# Design review: a minibinder against VirB7

The target is VirB7, a putative lipoprotein of the type IV secretion system from Alphaproteobacteria.

Target sequence: MKKFSILALVSVLALAACQKPVTQLGPDGQPLPVAYKITAREEAQIPGRVLGQVNALRANIGAPAMTQNPMLDAAAKAHARDMSAQNRAWHFGSDGSSPLDRVRRQGYYGSLIGENISETFENDIATLNAWMQTRDTRDIVMDPRATDLGMGWYQEPSGKVWWVMITGGGGATTLASAMN

The site centers on a loop that presents the aromatic run W90, H91 and F92, followed by small and polar residues from G93 to S98. The next helix contributes P99, L100, D101, R104 and R105, and a nearby strand adds L112 and E115.

The starting design is a helical minibinder of 74 residues: MSAEQKALLAAAEIFEKDGKNKILLKLAKKLKKNANKEEAIERLEFVIKDADQLGISEKDRKKLEEALEKVKAS

The two are predicted to dock like this:
Amino acid sequence: MKKFSILALVSVLALAACQKPVTQLGPDGQPLPVAYKITAREEAQIPGRVLGQVNALRANIGAPAMTQNPMLDAAAKAHARDMSAQNRAWHFGSDGSSPLDRVRRQGYYGSLIGENISETFENDIATLNAWMQTRDTRDIVMDPRATDLGMGWYQEPSGKVWWVMITGGGGATTLASAMN
Amino acid sequence: MSAEQKALLAAAEIFEKDGKNKILLKLAKKLKKNANKEEAIERLEFVIKDADQLGISEKDRKKLEEALEKVKAS
């Protein structure tokens, strides 16, 4: 009896602790979006996970691996927050800035290849997979001239995530672009 | 005034046409300030790609494309 009671209590607590996001109702009675929450652990893991998957995809076509760039990360993070503040997923900054302006503002002076954006409730890998479904966003990930990767995001309390990926070419610091 | 400067001013006038779109007004100001041809090209390509989201008509998008080609050629 004690073992079953202890096991049942632990199972109930474990189920509650492992419960996936629950549906919440808004003031109008409609369901709120199911929350995917980016924890501190996820925050630490996302850049490496995205970079690893991007480089696996690039290797399949012989494109050179990219490296994470903190200036591109910062530009991406700033625009993710700005899109949230604008409540609009688009490449225009609230100050009229372009993606090029934003990377220059962070001190990045390599070539800008492109900027991918999303407004979603999904994680980093699902978002990358969605970008791979459309030529224009896929080409920004897969361009053989790209050597530098930035990834930034901002999650609202609702669970909505604004994702930004920026790819750039750092120039001829070690490997010439022509090798790729 | 150079052909590049004329093309950029024509594009900026299209951005300013409504007078009430704060993003377009800011974009026009940045375009007029451009001293760097490559940055001006990037701004025009950037606006043209999402012109419908900015409320720019298809007729005006074509005028922006013409301006872009003139800047590239200058």

Positions up to 74 in this review belong to the binder, and all higher numbers to the target. The binder's second helix lies along the target loop through I23, K26, L27 and K30, while its third helix makes contacts from E42 to L54. Each variant is compared with the template, meaning the best design at that point. All structures and binding effects described here come from prediction rather than measurement.

## 1. R43Q

With R43Q in place, predicted binding is weaker than for the template. R43, on the third helix, forms a salt bridge with target D101, whereas the shorter, neutral glutamine finds no stable partner. Binder K30 takes up a salt bridge to D101 and leaves G96, which apparently does not make up the loss. The template keeps R43.

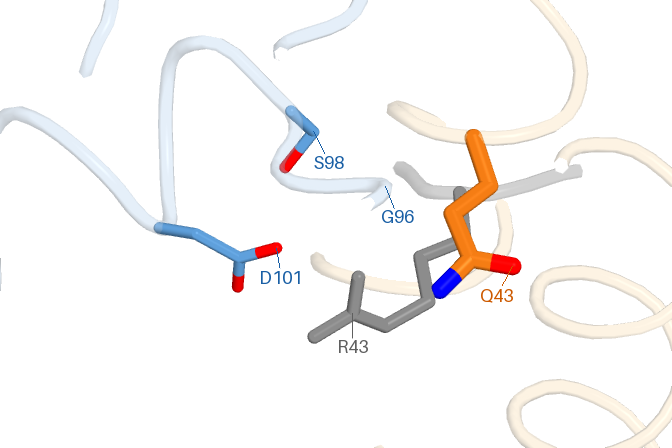
R43Q near target G96, S98 and D101, with the old side chain in gray, the new one in orange and target residues in blue. In every panel, a dashed line is a polar contact in that particular model; only those that persist from model to model count as bonds in the text.

## 2. E42Q

With E42Q, the binder is expected to bind about as well as the template. The glutamate, on the third helix, hydrogen-bonds to target S98 and rests against L100. Glutamine instead contacts L112 and hydrogen-bonds to its backbone. This looks like an even exchange of polar contacts, suggesting that the charge itself is dispensable here. E42 stays.

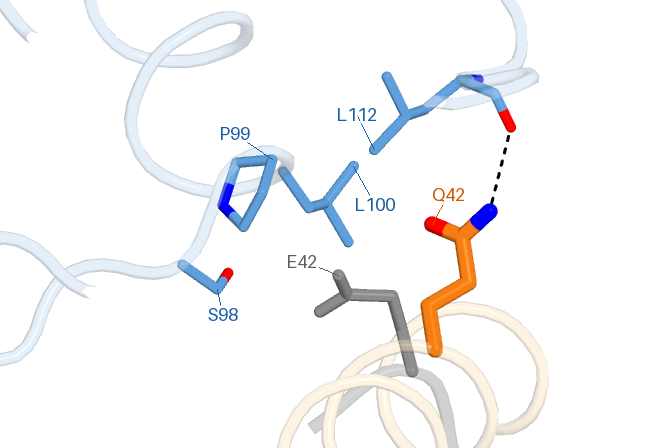
E42Q beside target S98, P99, L100 and L112.

## 3. R43A and L54Y

The variant combining R43A and L54Y is predicted to be a far weaker binder than the template. Alanine cannot keep the salt bridge to target D101, and tyrosine puts a larger ring where leucine fits against W90 and F92. The variant cannot be placed reliably on the target, so its contacts are unknown and the two effects cannot be separated. Neither substitution is kept.

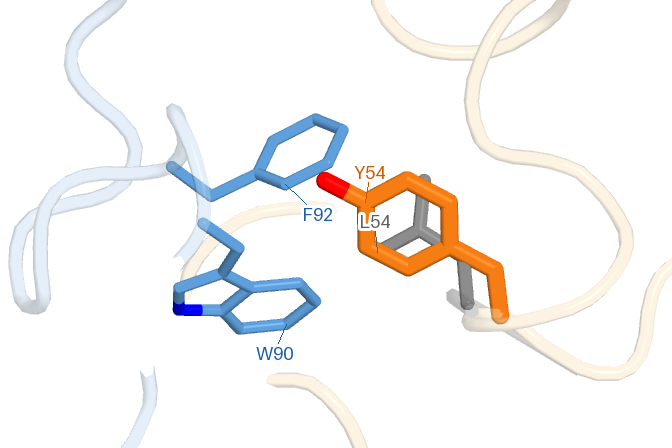
L54Y near target W90 and F92, with the variant superimposed on the template's pose.

## 4. K26V and V47A

With K26V and V47A in place, modelled binding is stronger than for the template. On the second helix, K26 hydrogen-bonds to the backbone of target S94 and touches D95, while valine sits against G96. On the third, alanine at 47 largely withdraws from F92. Binder K30 also gains a salt bridge to D101, and E42 reaches L112. Smaller side chains may let the helices settle differently, though this variant alone credits neither substitution. Both enter the template.

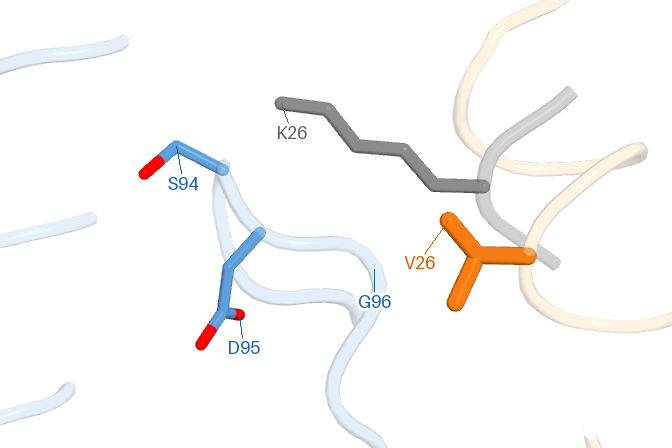
K26V alongside target S94, D95 and G96.

## 5. E38A and Q53M

Carrying E38A and Q53M, the binder is expected to bind less well than the template. These positions lie toward opposite ends of the third helix. Alanine gives up E38's salt bridge to target R104 and its contact with L100. Methionine keeps Q53's contact with W90 and its main-chain hydrogen bond to R88, but cannot make the side-chain one. Either polar loss could explain the result, and the template is unchanged.

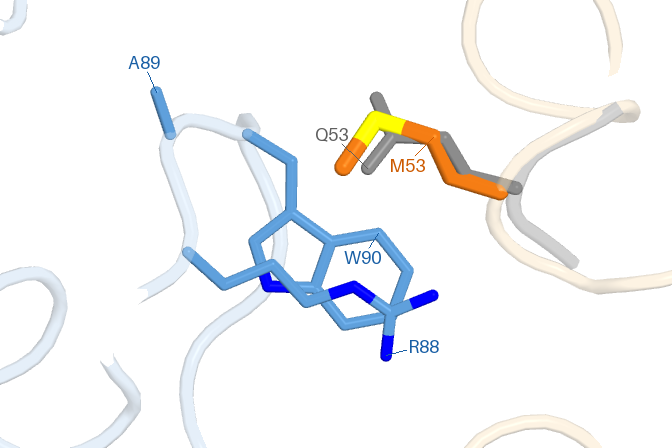
Q53M next to target R88, A89 and W90.

## 6. D50Q

Built from the template, the D50Q variant is by far the weaker binder in the prediction. Both side chains touch target F92 from the third helix, but with glutamine the binder shifts. L27 leaves F92, E42 loses its hydrogen bond to S98, and E39 replaces E38 as the partner of R104. Aspartate therefore seems to help position the whole interface, and it is retained.

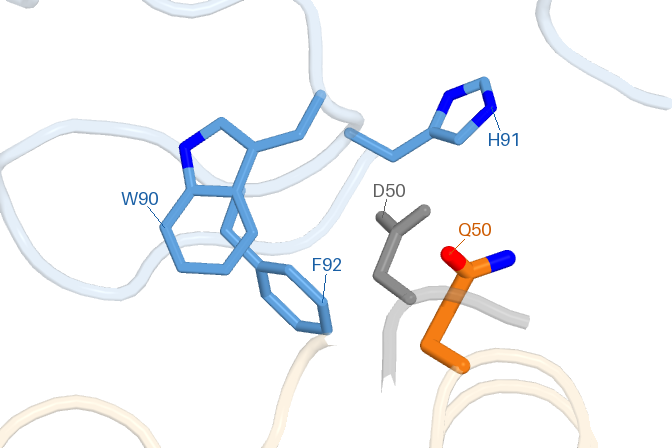
D50Q facing target W90, H91 and F92.

## 7. A47V

With A47V in place, computed binding is weaker than for the template. Either residue only grazes target F92, so the local contacts do not explain the difference. Farther off, binder E42 loses L112 and E39 gains a salt bridge to R104. This reversal isolates one half of variant 4 and indicates that alanine contributes to that gain. A47 stays.

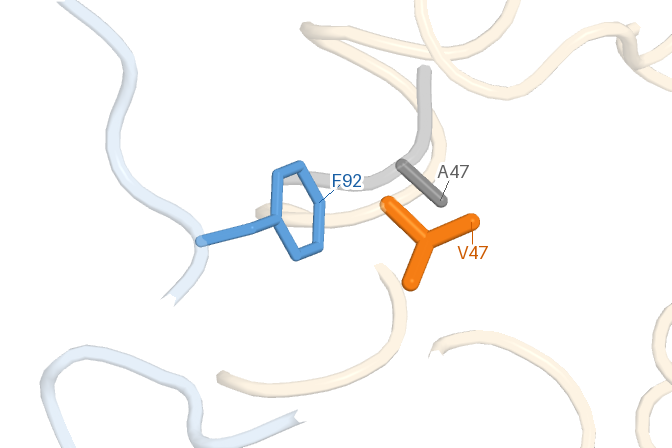
A47V near target F92.

## 8. L27V

With L27V, the binder is expected to bind better than the template. Valine preserves this second-helix contact with target F92 using a shorter side chain. Around it, binder F46 gains contact with L112, while I23 leaves F92 and G96 and Q53 loses a hydrogen bond to R88. The benefit may come from a better fit around the F92 ring. V27 joins the template.

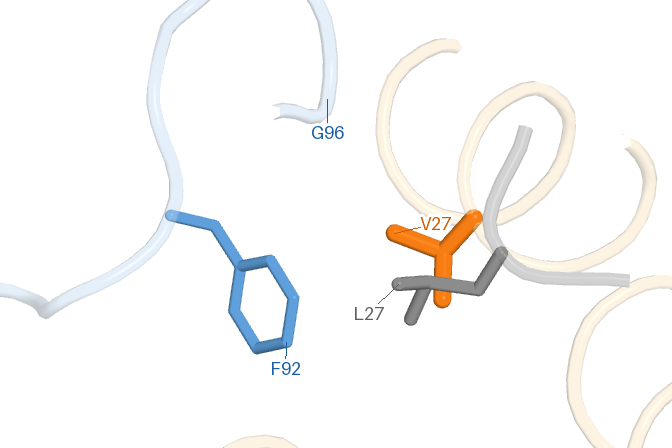
L27V beside target F92 and G96.

## 9. A47V

The A47V variant, now built on the template containing V27, is predicted to be the weaker binder. Here both alanine and valine lie against target F92. With valine, binder I23 returns to that ring, V27 loses it, and F46 leaves L112, undoing much of the rearrangement in variant 8. Extra bulk at 47 appears to disturb the neighboring packing, and alanine is kept.

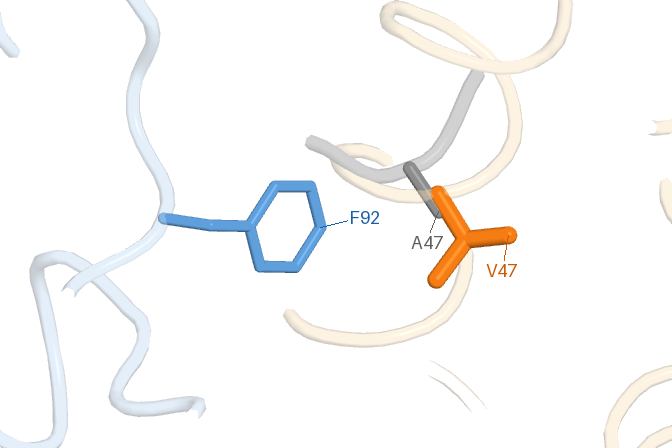
A47V and target F92 in close-up.

## 10. R43S and L54F

With R43S and L54F in place, predicted binding is far weaker than for the template. Serine loses the salt bridge to target D101 and only brushes F92 and S98. Phenylalanine meets W90 and F92 as leucine does, gaining no new partner for its size. The lost charge is a likely contributor, given variant 1, but crowding at 54 cannot be excluded. Both substitutions are dropped.

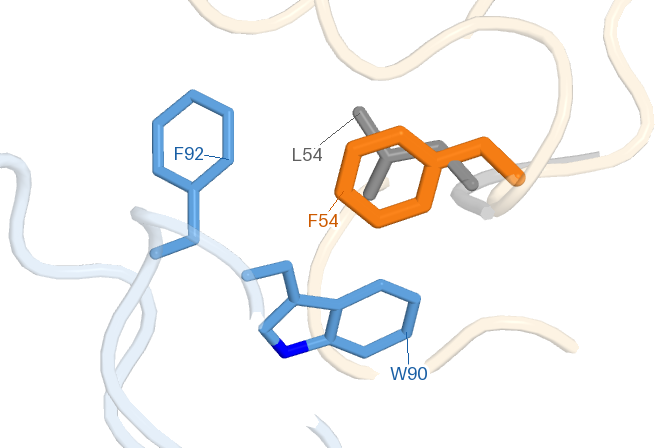
L54F against target W90 and F92.

## 11. E38P and E42G

Carrying E38P and E42G, the binder is expected to bind much less well than the template. Proline loses the salt bridge to target R104 and scarcely reaches L100. Glycine removes E42's hydrogen bonds to S98 and the L100 backbone, along with its packing against L100 and L112. The bridge from binder K30 to D101 also disappears. Both new residues tend to destabilize helices, which may add to the cost. Neither is carried forward.

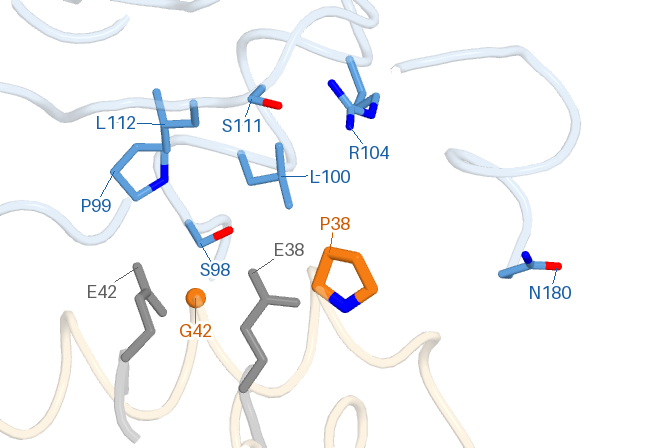
E38P and E42G with nearby target residues including S98, L100, R104 and L112.

## 12. F46N and Q53Y

The variant with F46N and Q53Y is modelled as a far weaker binder than the template. F46, midway along the third helix, spans target H91, F92, P99 and L112, whereas asparagine reaches only F92. Tyrosine at 53 still lies against W90 but lacks glutamine's hydrogen bond to the A89 backbone. Removing the central ring is a plausible cause, although the pair does not isolate it. The template stands.

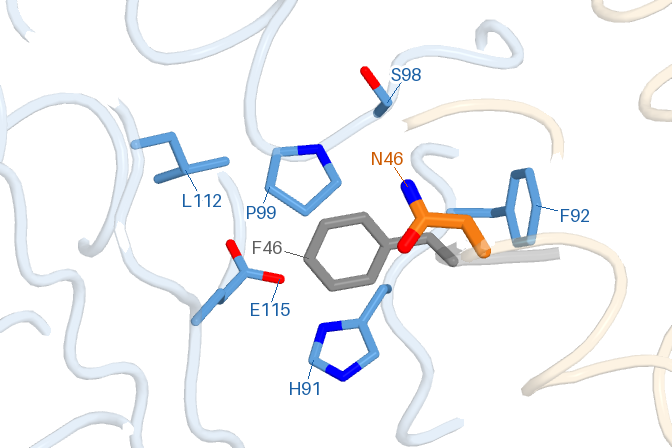
F46N among target H91, F92, S98, P99, L112 and E115.

## 13. E39L

With E39L in place, computed binding is far weaker than for the template. E39, early in the third helix, makes only glancing contact with target L100, while leucine sits against both L100 and D101. The added contact does not readily explain so large a drop. One possibility is that leucine shields the D101 carboxylate from water without offering a polar partner. E39 remains.

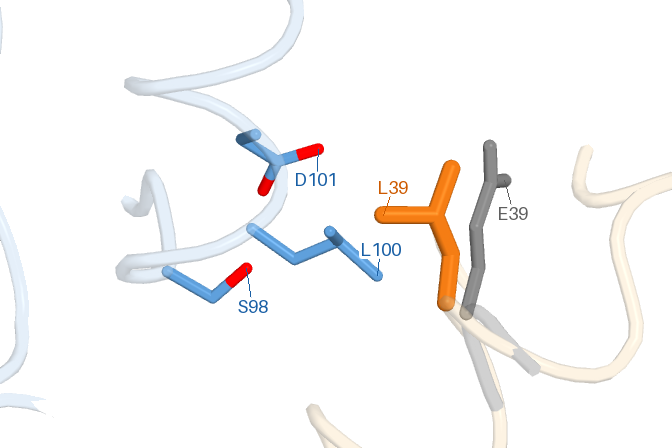
E39L near target S98, L100 and D101.

## 14. R43A

With R43A alone, the binder is expected to bind far less well than the template. The salt bridge to target D101 is gone, and the binder adopts a different pose in which A43 touches F92. Together with the other replacements at 43, this suggests that arginine's charge and reach help orient the third helix. R43 is retained.

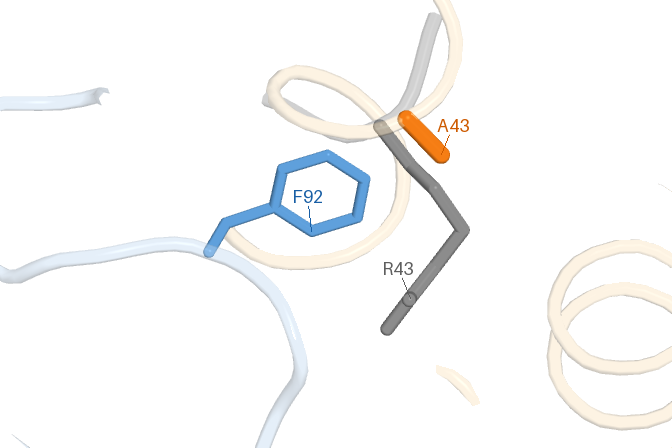
R43A beside target F92, with the template binder superimposed on the variant's pose.

## 15. D50S

Built from the template, the D50S variant is predicted to be much the weaker binder. In this template, D50 lies against target W90 and H91 and hydrogen-bonds to the H91 backbone. Serine touches only F92, while binder E38 loses L100 and R104 and E42 loses its bond to S98. Since both a longer and a shorter neutral residue fare poorly, aspartate's length and charge probably suit this stretch of backbone. D50 stays.

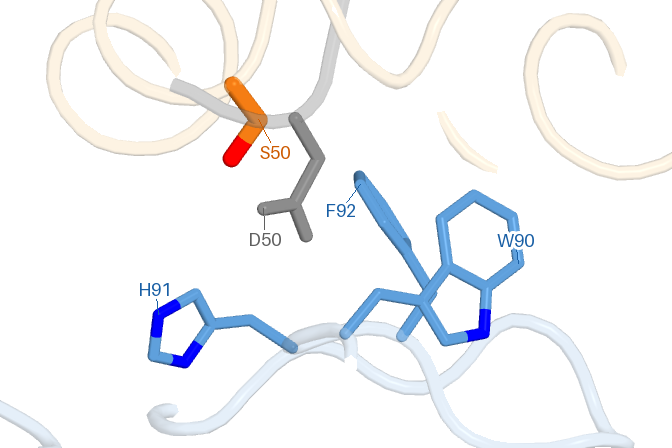
D50S alongside target W90, H91 and F92.

## 16. V26K and F46Y

With V26K and F46Y in place, modelled binding is stronger than for the template. Lysine exchanges valine's contact with target G96 for the original contacts with D95 and the S94 backbone. Tyrosine keeps a ring against H91, F92 and P99, gives up L112, and adds a hydrogen bond to the E115 backbone, as its hydroxyl allows. The new bonds may outweigh the lost salt bridge between binder K30 and D101, but their separate contributions are unknown. Both substitutions enter the template.

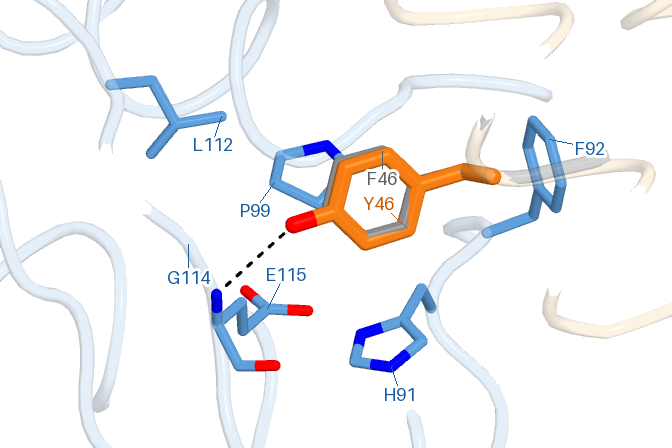
F46Y among target H91, F92, P99, L112, G114 and E115.

## 17. L54A

With L54A, the binder is expected to bind better than the template. Leucine contacts target W90 and F92, whereas alanine just skims W90. Binder F15, on the first helix, now reaches F92, and L24, on the second, reaches W90, so trimming 54 may let these rings sit deeper among the helices. The gain comes although K26 loses its bond to S94, E38 leaves L100 and R104, and K30 approaches the similarly charged R105. A54 is kept.

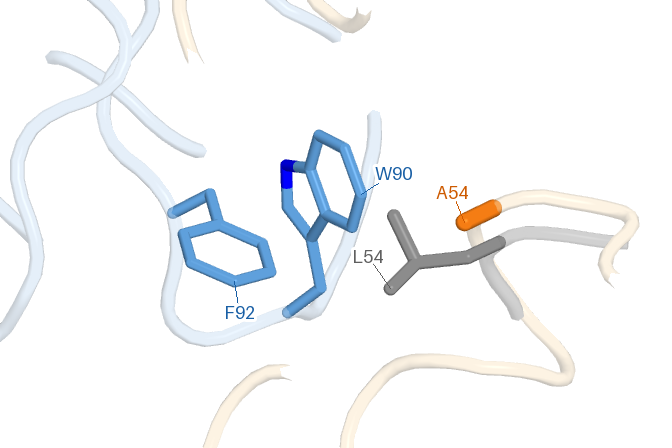
L54A next to target W90 and F92.

## The resulting design and what the site favors

Variant 17 is the best design overall, with a confidently modelled interface and predicted binding far stronger than at the start. Its net substitutions are L27V, F46Y, V47A and L54A.

Final sequence: MSAEQKALLAAAEIFEKDGKNKILLKVAKKLKKNANKEEAIERLEYAIKDADQAGISEKDRKKLEEALEKVKAS

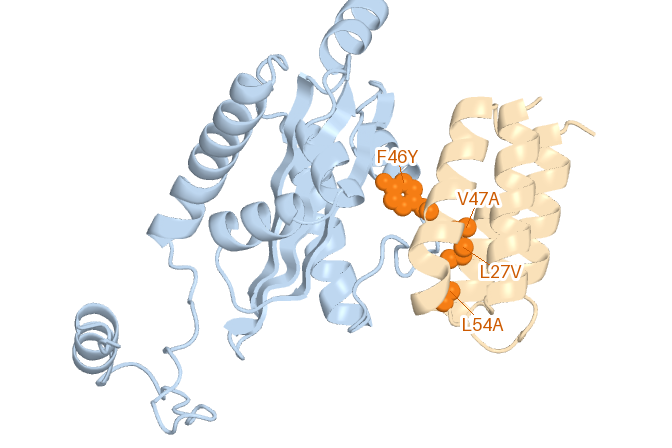
The final complex, with the target in pale blue, the binder in pale orange and side chains that differ from the start as orange spheres.

The predictions favor a hydrophobic surface that leaves room for target W90 and F92. Binder F15, I23, L24 and V27 supply the packing, with Q53 also against W90, while alanine is preferred at 47 and 54. Position 46 is best filled by an aromatic ring against H91 and P99, and tyrosine there can also bond to the E115 backbone.

Among polar residues, the predictions favor aspartate at 50 for the backbone of H91 and F92, and a long hydrogen-bonding side chain at 42, where glutamate and glutamine perform similarly in the starting design. Arginine is favored at 43 wherever it is tested, although its salt bridge to D101 is not among the final model's contacts.

The predictions argue against extra bulk at 47, leucine at 39, and neutral replacements at 43 or 50. Aromatic rings at 54, asparagine at 46, and proline or glycine early in the third helix also look unfavorable, though that evidence comes only from paired substitutions.